# Shaping a nanobody against pseudoazurin

Our target is pseudoazurin, a copper-containing electron carrier, here from Rhodobacterales. The site spans several strands and neighboring loops, mixing hydrophobic and charged side chains.

Target sequence: MIRTMSKREFIAASAALTGSLLMSNTAVASTKYEILMLNKDPDNSKNKMIFSPRLLKVQVGDEVSFVPTDKGHNSEIIKGMLPAGAEKWKGKINKQVDVVFDTPGFYGYQCKPHANMGMIGMIVVEGDGMLDNLEEAKSVKHRGKAKKAWKALWDEADAQGLTG

Starting nanobody: EVQLVESGGGLVQAGGSLRLSCAASGFSIRYYLMGWYRQAPGKQRVVVASIFVSGSTDYSNSVKGRFTISRDNAKNTVYLQMNSLKPEDTAVYYCAKLKGYIGGPGPGSDVYWGQGTQVTVSS

Modelled complex:
């Protein structure tokens, strides 16, 4: 059987010339990310009630921690904005949530108390079938400042080539 | 202006210990993944340890069990405790500011570096 390399294994091997751990690539390396739940963006004080980053691309097997860096926030999946078969999450206010991503696709989430203020975000998990939930996820309707926030976020994902 | 100032390096015999400090200014480390890298003579700069905003840590295999990264957000300072030092630990050690959402330091990340502190481990 011809062994095929995933895009992630190939990228890791290519990037190893810059000091990555090539010897550990006998299995696909997973990466841990943090998304901060903030009252204000430390890099742009005009952005309030935010997840940082708001758009995150990850690979299957990666882990994301939603860190309650400032008080008053949670992270929870938005109905209709997750791939079929994926496990949803609903964190409590002020509590860290750790999510491991097994299913490619588009995951839209929010801070429930601040969603109408635009406190939303998206994780894009790369892999075969990732576009399967794109149209459903884009069709979800939003209220208040979330309308503009989601439009901007989908525009950013399009610009990054994440939506095909 | 973002600045990272490393200190605590020096000459030490194998088996000894050193504690490095990284004093940060121009930003609050509270919001950022912070790390230590090192560069041995003639080699590329490589990751040693990183510490997440949550407090979780990650270490290269060559230093696990011997080095401990920590942070003090109130003092805006990151530390690297280095125990059981070996001659192969000889390098310039650099403190790094990373984006707070990127796991582990790696190529292609936005990274701000200090000027480094020399650690020399004699046999």
């Amino acid at each position: 059987m011809i062994r095929t390399m995933s895009k992630r294994e190939f990228i890791a091997a290519s990037a190893a010339l810059t000091g990555s751990l090539l010897m550990s690539n006998t299995a696909v390396a997973s990466t841990k990310y943090e998304i901060l739940m903030l009252n204000k963006d430390p890099d742009n004080s005009k952005n309030k009630m935010i997840f940082s980053p708001r758009l995150l691309k990850v690979q299957v097997g990666d882990e994301v921690s939603f860190v309650p860096t400032d008080k008053g926030h949670n992270s929870e999946i938005i109905k209709g904005m997750l791939p079929a078969g994926a496990e949803k999450w609903k964190g409590k206010i002020n509590k860290q949530v750790d999510v491991v991503f097994d299913t490619p696709g588009f995951y839209g989430y929010q801070c429930k108390p601040h969603a109408n203020m635009g406190m939303i975000g998206m994780i894009v998990v790369e892999g075969d079938g990732m576009l399967d939930n794109l149209e459903e996820a884009k069709s979800v309707k939003h209220r208040g400042k979330a309308k503009k926030a989601w439009k901007a976020l989908w525009d950013e994902a399009d610009a990054q080539g994440l939506t095909g | 202006e973002v600045q990272l100032v490393e200190s605590g390096g020096g000459l030490v015999q194998a088996g000894g210990s050193l504690r490095l400090s990284c004093a940060a200014s121009g930003f609050s480390i509270r919001y950022y993944l912070m790390g230590w890298y090192r560069q041995a003579p003639g080699k590329q700069r490589v990751v040693v340890a990183s510490i997440f905003v949550s407090g979780s840590t990650d270490y290269s295999n060559s230093v696990k069990g011997r080095f401990t990264i920590s942070r003090d957000n109130a003092k805006n300072t990151v530390y690297l405790q280095m125990n059981s030092l070996k001659p192969e630990d000889t390098a310039v050690y650099y403190c790094a500011k990373l984006k707070g959402y990127i796991g582990g330091p790696g190529p292609g990340s936005d990274v701000y570096w200090g000027q480094g502190t020399q650690v020399t481990v004699s046999s």

Numbering is sequential along each chain. All structures and effects here come from computation, not experiment. Each step makes replacements in the template, our best binder so far, and is compared with it. Residues belong to the binder unless I assign them to the target.

## 1. S54->T + I102->E + G103->T

We begin in CDR2, where S54 hydrogen-bonds to target E34 and touches target V67. I102 and G103, in CDR3, have no stable contacts.

Predicted affinity falls. Threonine keeps serine's contacts, but the binder shifts, T103 grazes target S6, and S56 loses its hydrogen bond to target K32. That loss may contribute.

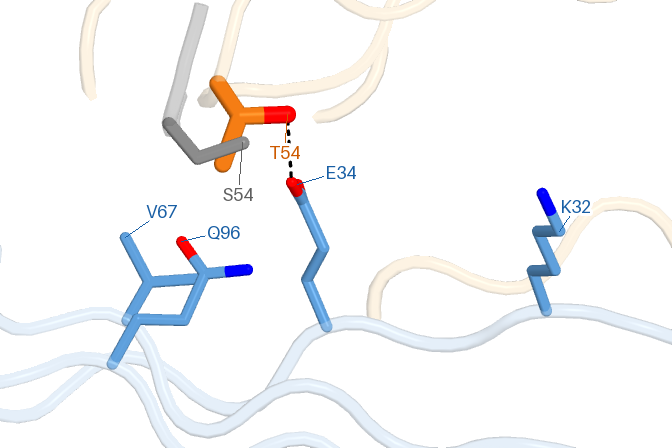
S54->T near target K32, E34 and V67, with the old side chain gray, the new one orange and target residues blue. Only one of the repeated predictions is pictured each time, with dashes for its possible hydrogen bonds; a bond that most other predictions lack is treated as absent in the text.

## 2. Y101->R + G103->N

In CDR3, Y101 rests against target P53, while G103 has no regular partner.

The result is a fall in predicted affinity. Arginine forms salt bridges with target D41 and D43 and a hydrogen bond to target S52 as the binder moves. These attractive contacts do not explain the result.

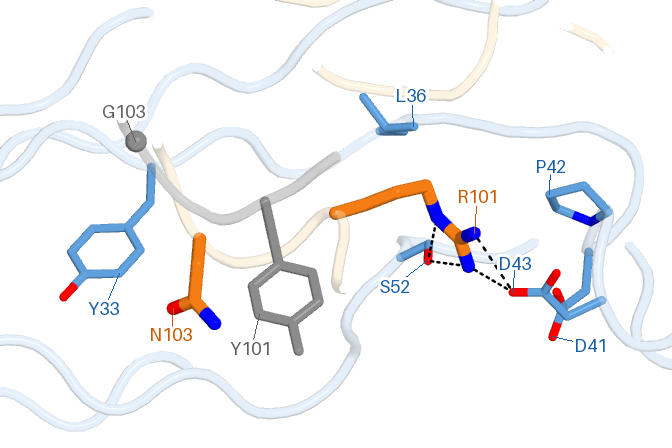
Y101->R + G103->N near target D41, D43 and S52, with the old binder overlaid on the new pose.

## 3. R30->Y + Y32->L + F52->M

In CDR1, R30 bonds to the backbone of target T69 and pairs with target D70, while Y32 hydrogen-bonds to target D43. F52, in CDR2, lies against target K32 and E34.

Predicted affinity falls sharply, and no reliable binding arrangement emerges. Removing three interacting side chains together probably leaves too little to position the binder.

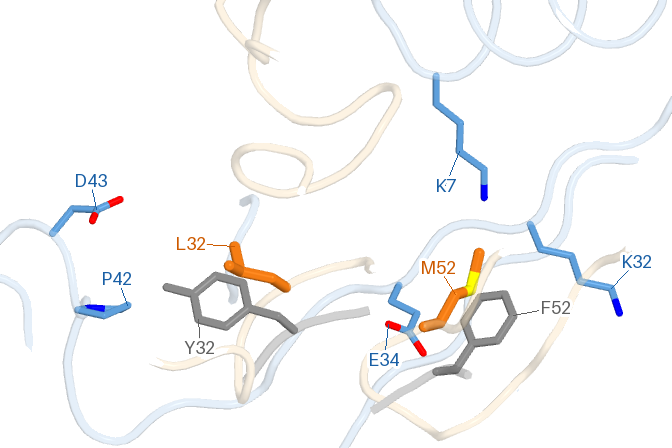
F52->M + Y32->L, shown with target K32, E34 and D43.

## 4. F52->L + Y101->F

Now consider two rings: F52 against target K32 and E34, and Y101 against target P53.

Here predicted affinity falls. In a shifted arrangement, L52 retains only target E34, F101 merely brushes target Y33, and S54 leaves target V67. Leucine may cover the strand less well than a flat ring.

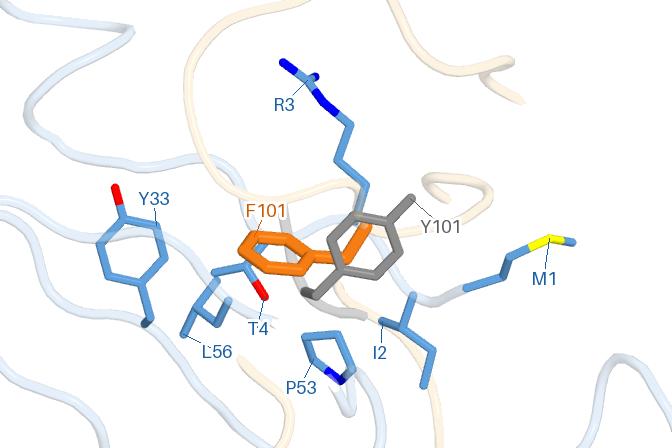
Y101->F with target Y33, P53 and L56, the old binder overlaid on the new pose.

## 5. R30->Y + Y32->L + F52->W

We return to R30 at target T69 and D70, Y32 at target D43, and F52 over target K32 and E34.

Predicted affinity falls, though less than in step 3. Y30 holds target T69 without the salt bridge, L32 loses contact, and W52 spans target K32, Y33 and E34. Only position 52 differs from step 3, so tryptophan outperforms methionine in this setting, probably through its broad aromatic face.

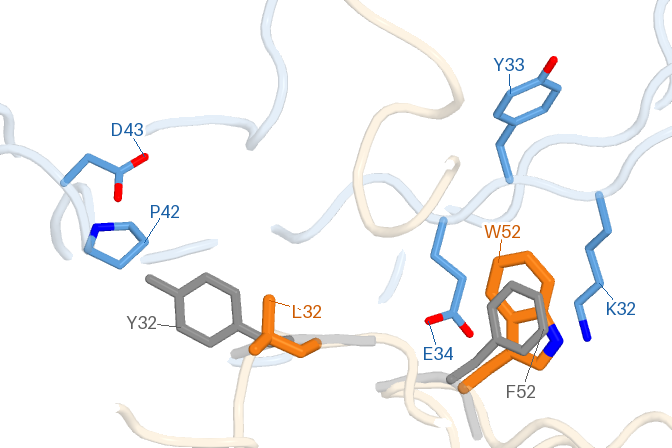
F52->W + Y32->L beside target K32, Y33, E34 and D43.

## 6. V53->N + G103->Y

V53, in CDR2, touches target L36 and bonds through its backbone to target E34. G103 is unengaged.

We see a large fall in predicted affinity. N53 keeps both contacts and Y103 reaches target K7 and T31, but the binder moves and R30 loses target T69 and D70. That loss, or a polar amide beside leucine, could be responsible.

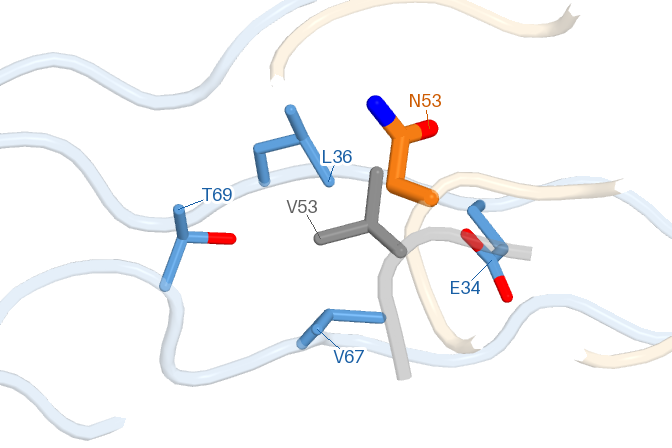
V53->N among target E34, L36, V67 and T69.

## 7. V53->L + G100->N + P107->T

Again we replace V53, the partner of target E34 and L36, along with two CDR3 residues lacking stable contacts.

Predicted affinity falls steeply, and the binder cannot be placed with confidence. Leucine might crowd the strand, or exchanging glycine and proline might reshape CDR3.

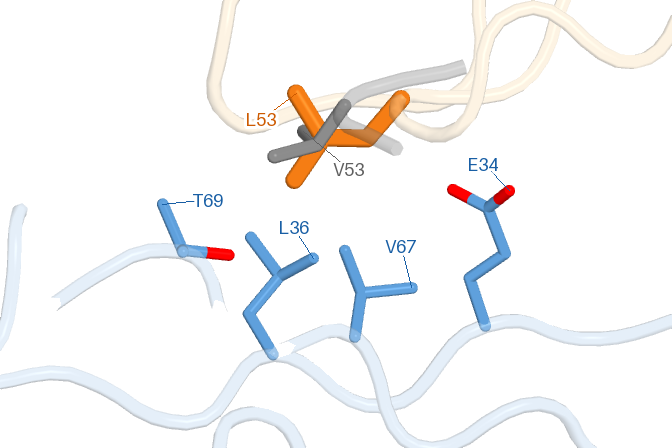
V53->L with target E34, L36 and V67.

## 8. L33->R + G100->R + I102->G

L33 sits in CDR1, and G100 and I102 in CDR3. None consistently touches the target.

Predicted affinity rises, and all three replacements enter the template. With the binder repositioned, R100 lies along target L36 and P42, forms a salt bridge with target D43 and hydrogen-bonds to target S52. G102 grazes the target, and R33 stays free. Arginine's long stem and charged tip plausibly suit this mixed patch, although its effect is not isolated.

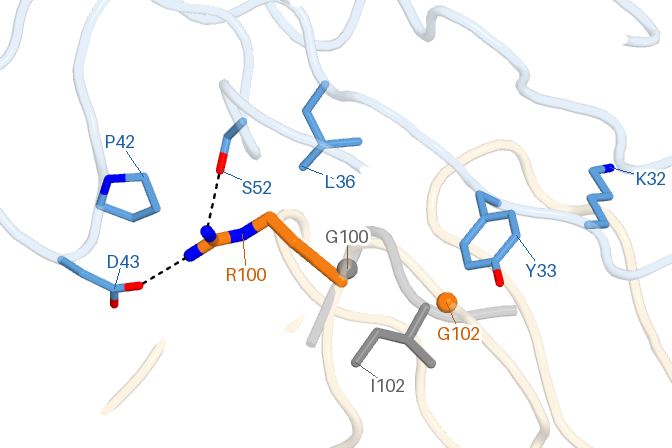
G100->R + I102->G near target L36, P42, D43 and S52.

## 9. D58->E + Y101->I + G106->L

In this template, Y101 touches target P53 and L56. D58 in CDR2 and G106 in CDR3 have no lasting partners.

The replacements bring a rise in predicted affinity, and we carry them forward. I101 settles against target L36 and P42, while R100 gives up those contacts and its salt bridge. E58 brushes target K32, and L106 remains free. Notice the neighbors: G103 gains a backbone-to-backbone hydrogen bond with target E34, and P105 meets target T31 and Y33. The benefit may come from reseating the whole loop.

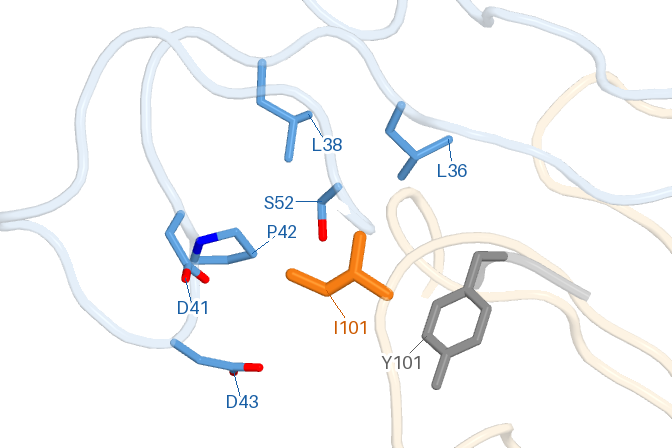
Y101->I near target L36, P42 and D43, with the old binder overlaid on the new pose.

## 10. F52->Q + I101->N + G104->W

F52 covers target K32 and E34, I101 meets target L36 and P42, and G104 skims target K32 and Y33.

Predicted affinity falls a long way. The binder docks differently, with Q52 bonding to the backbone of target K32, N101 leaving isoleucine's patch, and W104 finding no partner. Polar amides are probably poor substitutes for these hydrophobic side chains.

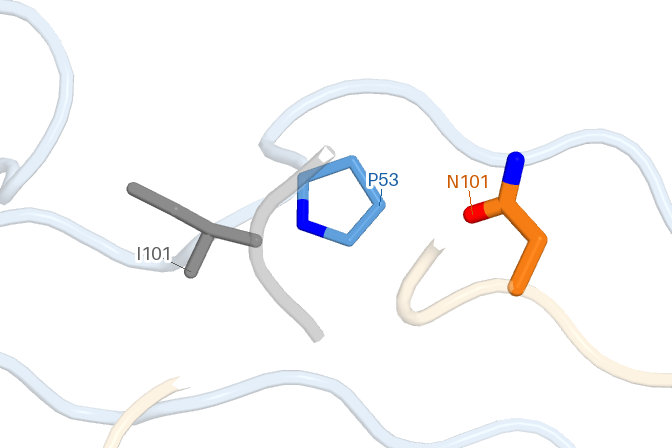
I101->N and target P53, with the old binder overlaid on the new pose.

## 11. F52->Q + S56->Q + P105->Q

F52 lies over target K32 and E34, S56 hydrogen-bonds to that same lysine, and P105 touches target T31 and Y33.

The fall in predicted affinity is large. In a different binding arrangement, Q52 bonds to the backbone of target K32, Q56 only leans on that residue, and Q105 disengages. Flexible glutamines may define this surface less precisely.

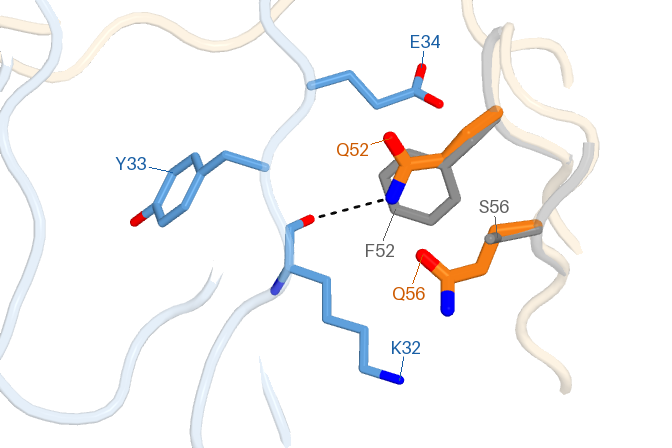
F52->Q + S56->Q beside target K32, Y33 and E34, the old binder overlaid on the new pose.

## 12. R30->N + Y31->F + Y32->N

Back in CDR1, R30 holds target T69 and D70, Y31 nestles against target L38, P42 and T69, and Y32 bonds to target D43.

Predicted affinity falls heavily. F31 preserves the ring's contacts, but neither asparagine engages the target. They are probably too short to supply the lost polar bonds.

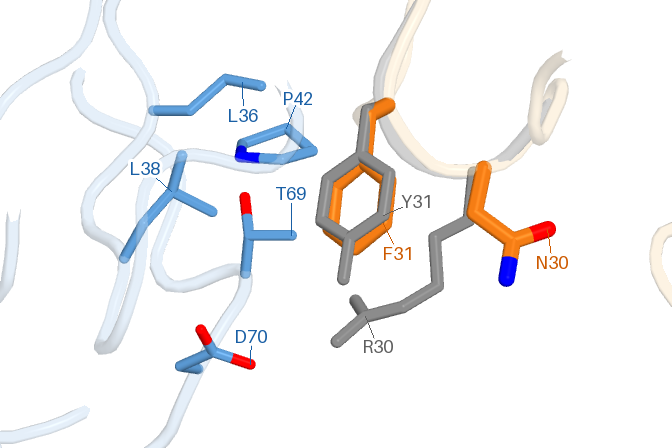
Y31->F + R30->N near target L38, P42, T69 and D70.

## 13. L98->D + G108->P

Both residues belong to CDR3, and neither has a stable target contact.

This time predicted affinity rises, so the pair joins the template. Neither new residue engages the target, but I101 gains a backbone hydrogen bond to target S52, while P105 loses target Y33. The effect is presumably indirect, with proline perhaps restricting the loop to a useful shape.

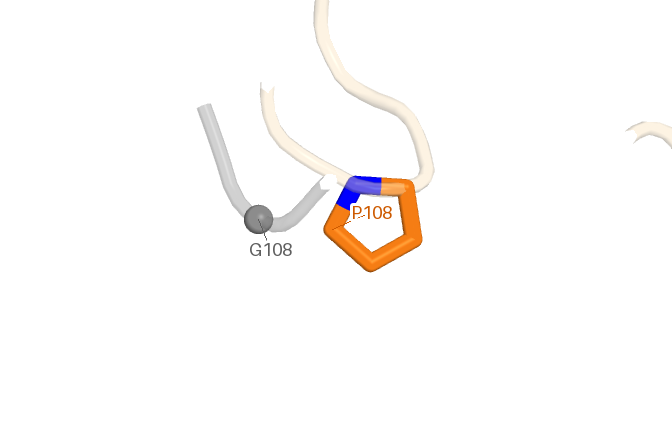
G108->P, with the old binder overlaid on the new pose and no target residue near enough to draw.

## 14. Y32->D + V53->S

Y32 bonds to target D43. V53 touches target E34 and L36, with a backbone bond to the former.

Predicted affinity falls sharply. The binder adopts another orientation, where S53 keeps the backbone bond and target L36, but D32 has no partner. Aspartate may be repelled by target D43, and serine offers less hydrophobic surface.

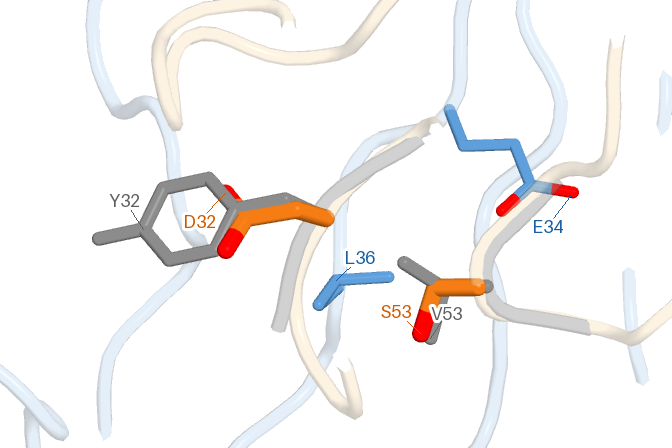
V53->S + Y32->D with target E34 and L36, the old binder overlaid on the new pose.

## 15. I101->K + G103->H + G104->P

I101 now contacts target L36, P42, D43 and S52. G103 bonds to the backbone of target E34, and G104 skims target K32 and Y33.

A steep fall in predicted affinity follows. K101 forms a salt bridge with target D43 but loses target L36 and S52. The backbone bond passes to G102, and P104 takes over target T31 from P105. The glycines may be needed to align the loop.

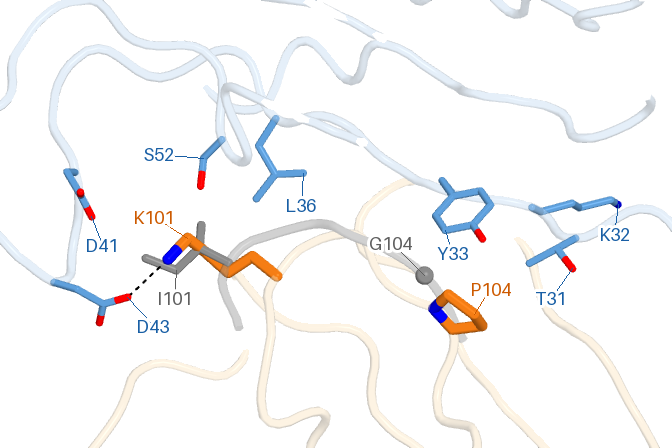
I101->K + G104->P near target T31, Y33, L36 and D43.

## 16. F52->H + S54->H + G103->R

All three original residues contact target E34. F52 also touches target K32, and S54 target V67.

Predicted affinity falls substantially. Both histidines hydrogen-bond to target E34, and R103 keeps its backbone bond while reaching target P53. However, H52 lacks the contact with target K32, and I101 loses target L36 and its bond to target S52. Those losses apparently outweigh the additions.

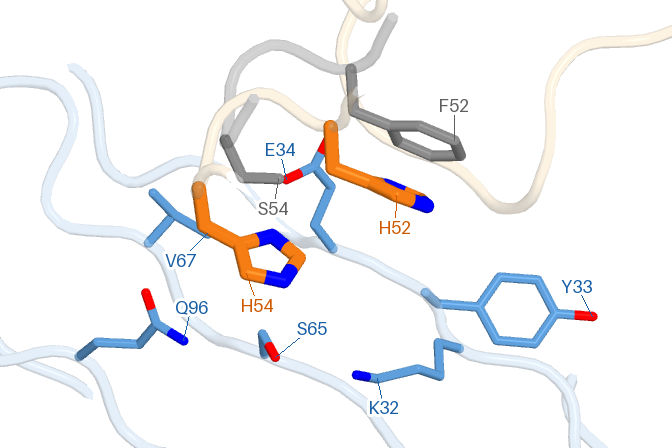
S54->H + F52->H beside target K32, E34, V67 and Q96.

## 17. E58->D + I101->R + G102->D

I101 occupies the patch around target L36 and P42, G102 lightly borders it, and E58 brushes target K32.

We get a fall in predicted affinity. R101 forms salt bridges with target D41 and D43 but leaves target L36, while the aspartates make little or no contact. Charge pairing, which requires shedding water, may not repay the lost hydrophobic fit.

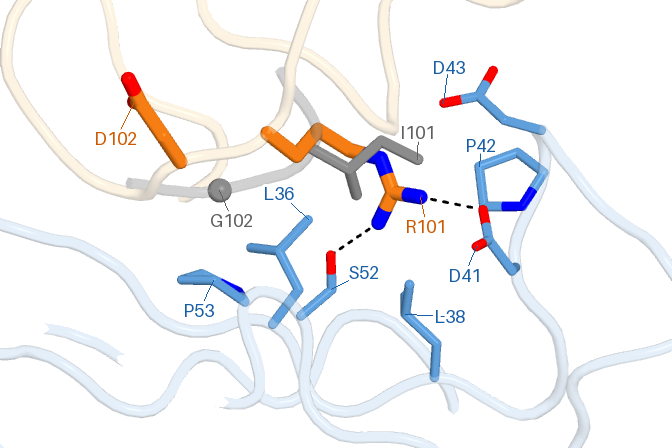
I101->R + G102->D near target L36, D41, D43 and S52.

## 18. R100->I + I101->L + G102->D

R100 has no regular partner in this template. I101 meets target L36, P42, D43 and S52, with G102 grazing the surface alongside.

Predicted affinity falls greatly. The binder shifts, and all three new residues make only glancing contacts. Isoleucine's branching or glycine's flexibility may matter, but we cannot separate them from the loss of arginine.

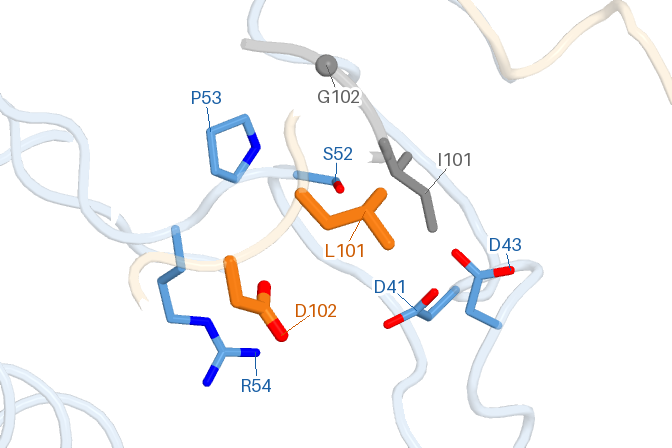
I101->L + G102->D near target D43, S52 and P53, the old binder overlaid on the new pose.

## What this target wants

The best design is the template from step 13, carrying L33->R + D58->E + L98->D + G100->R + Y101->I + I102->G + G106->L + G108->P. Its predicted affinity is far above the starting design's, and its interface is modelled with confidence.

Final sequence: EVQLVESGGGLVQAGGSLRLSCAASGFSIRYYRMGWYRQAPGKQRVVVASIFVSGSTEYSNSVKGRFTISRDNAKNTVYLQMNSLKPEDTAVYYCAKDKRIGGGPLPPSDVYWGQGTQVTVSS

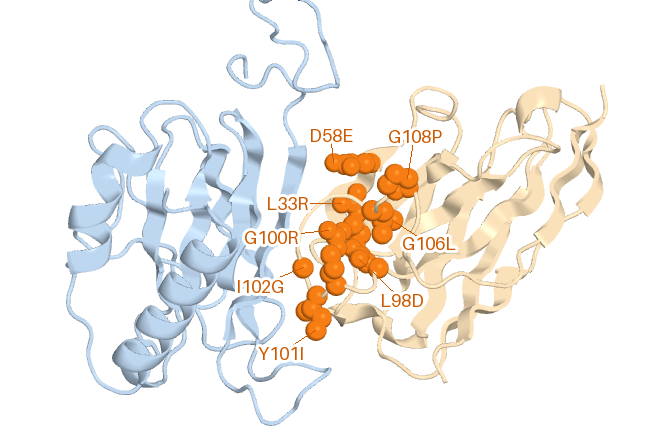
The final complex, with the target pale blue, the binder pale orange and side chains that differ from the start as orange spheres.

In CDR1, the predictions favor arginine at 30 for target T69 and D70, an aromatic ring at 31 for target L38 and P42, and tyrosine at 32 for target D43. In CDR2, they favor phenylalanine at 52, compact hydrophobic valine at 53 and small serines at 54 and 56, along the strand bearing target K32 and E34.

In CDR3, they favor isoleucine at 101 against target L36 and P42, glycines at 102 through 104 that let the backbone approach target E34, and proline at 105 against target T31. Residues outside the interface also appear to help, perhaps by shaping the loop.

Because replacements come in groups, these individual preferences remain inferences. The predictions discourage shortening the polar side chains of CDR1, crowding the glycine stretch, and trading hydrophobic fit for extra salt bridges or hydrogen bonds.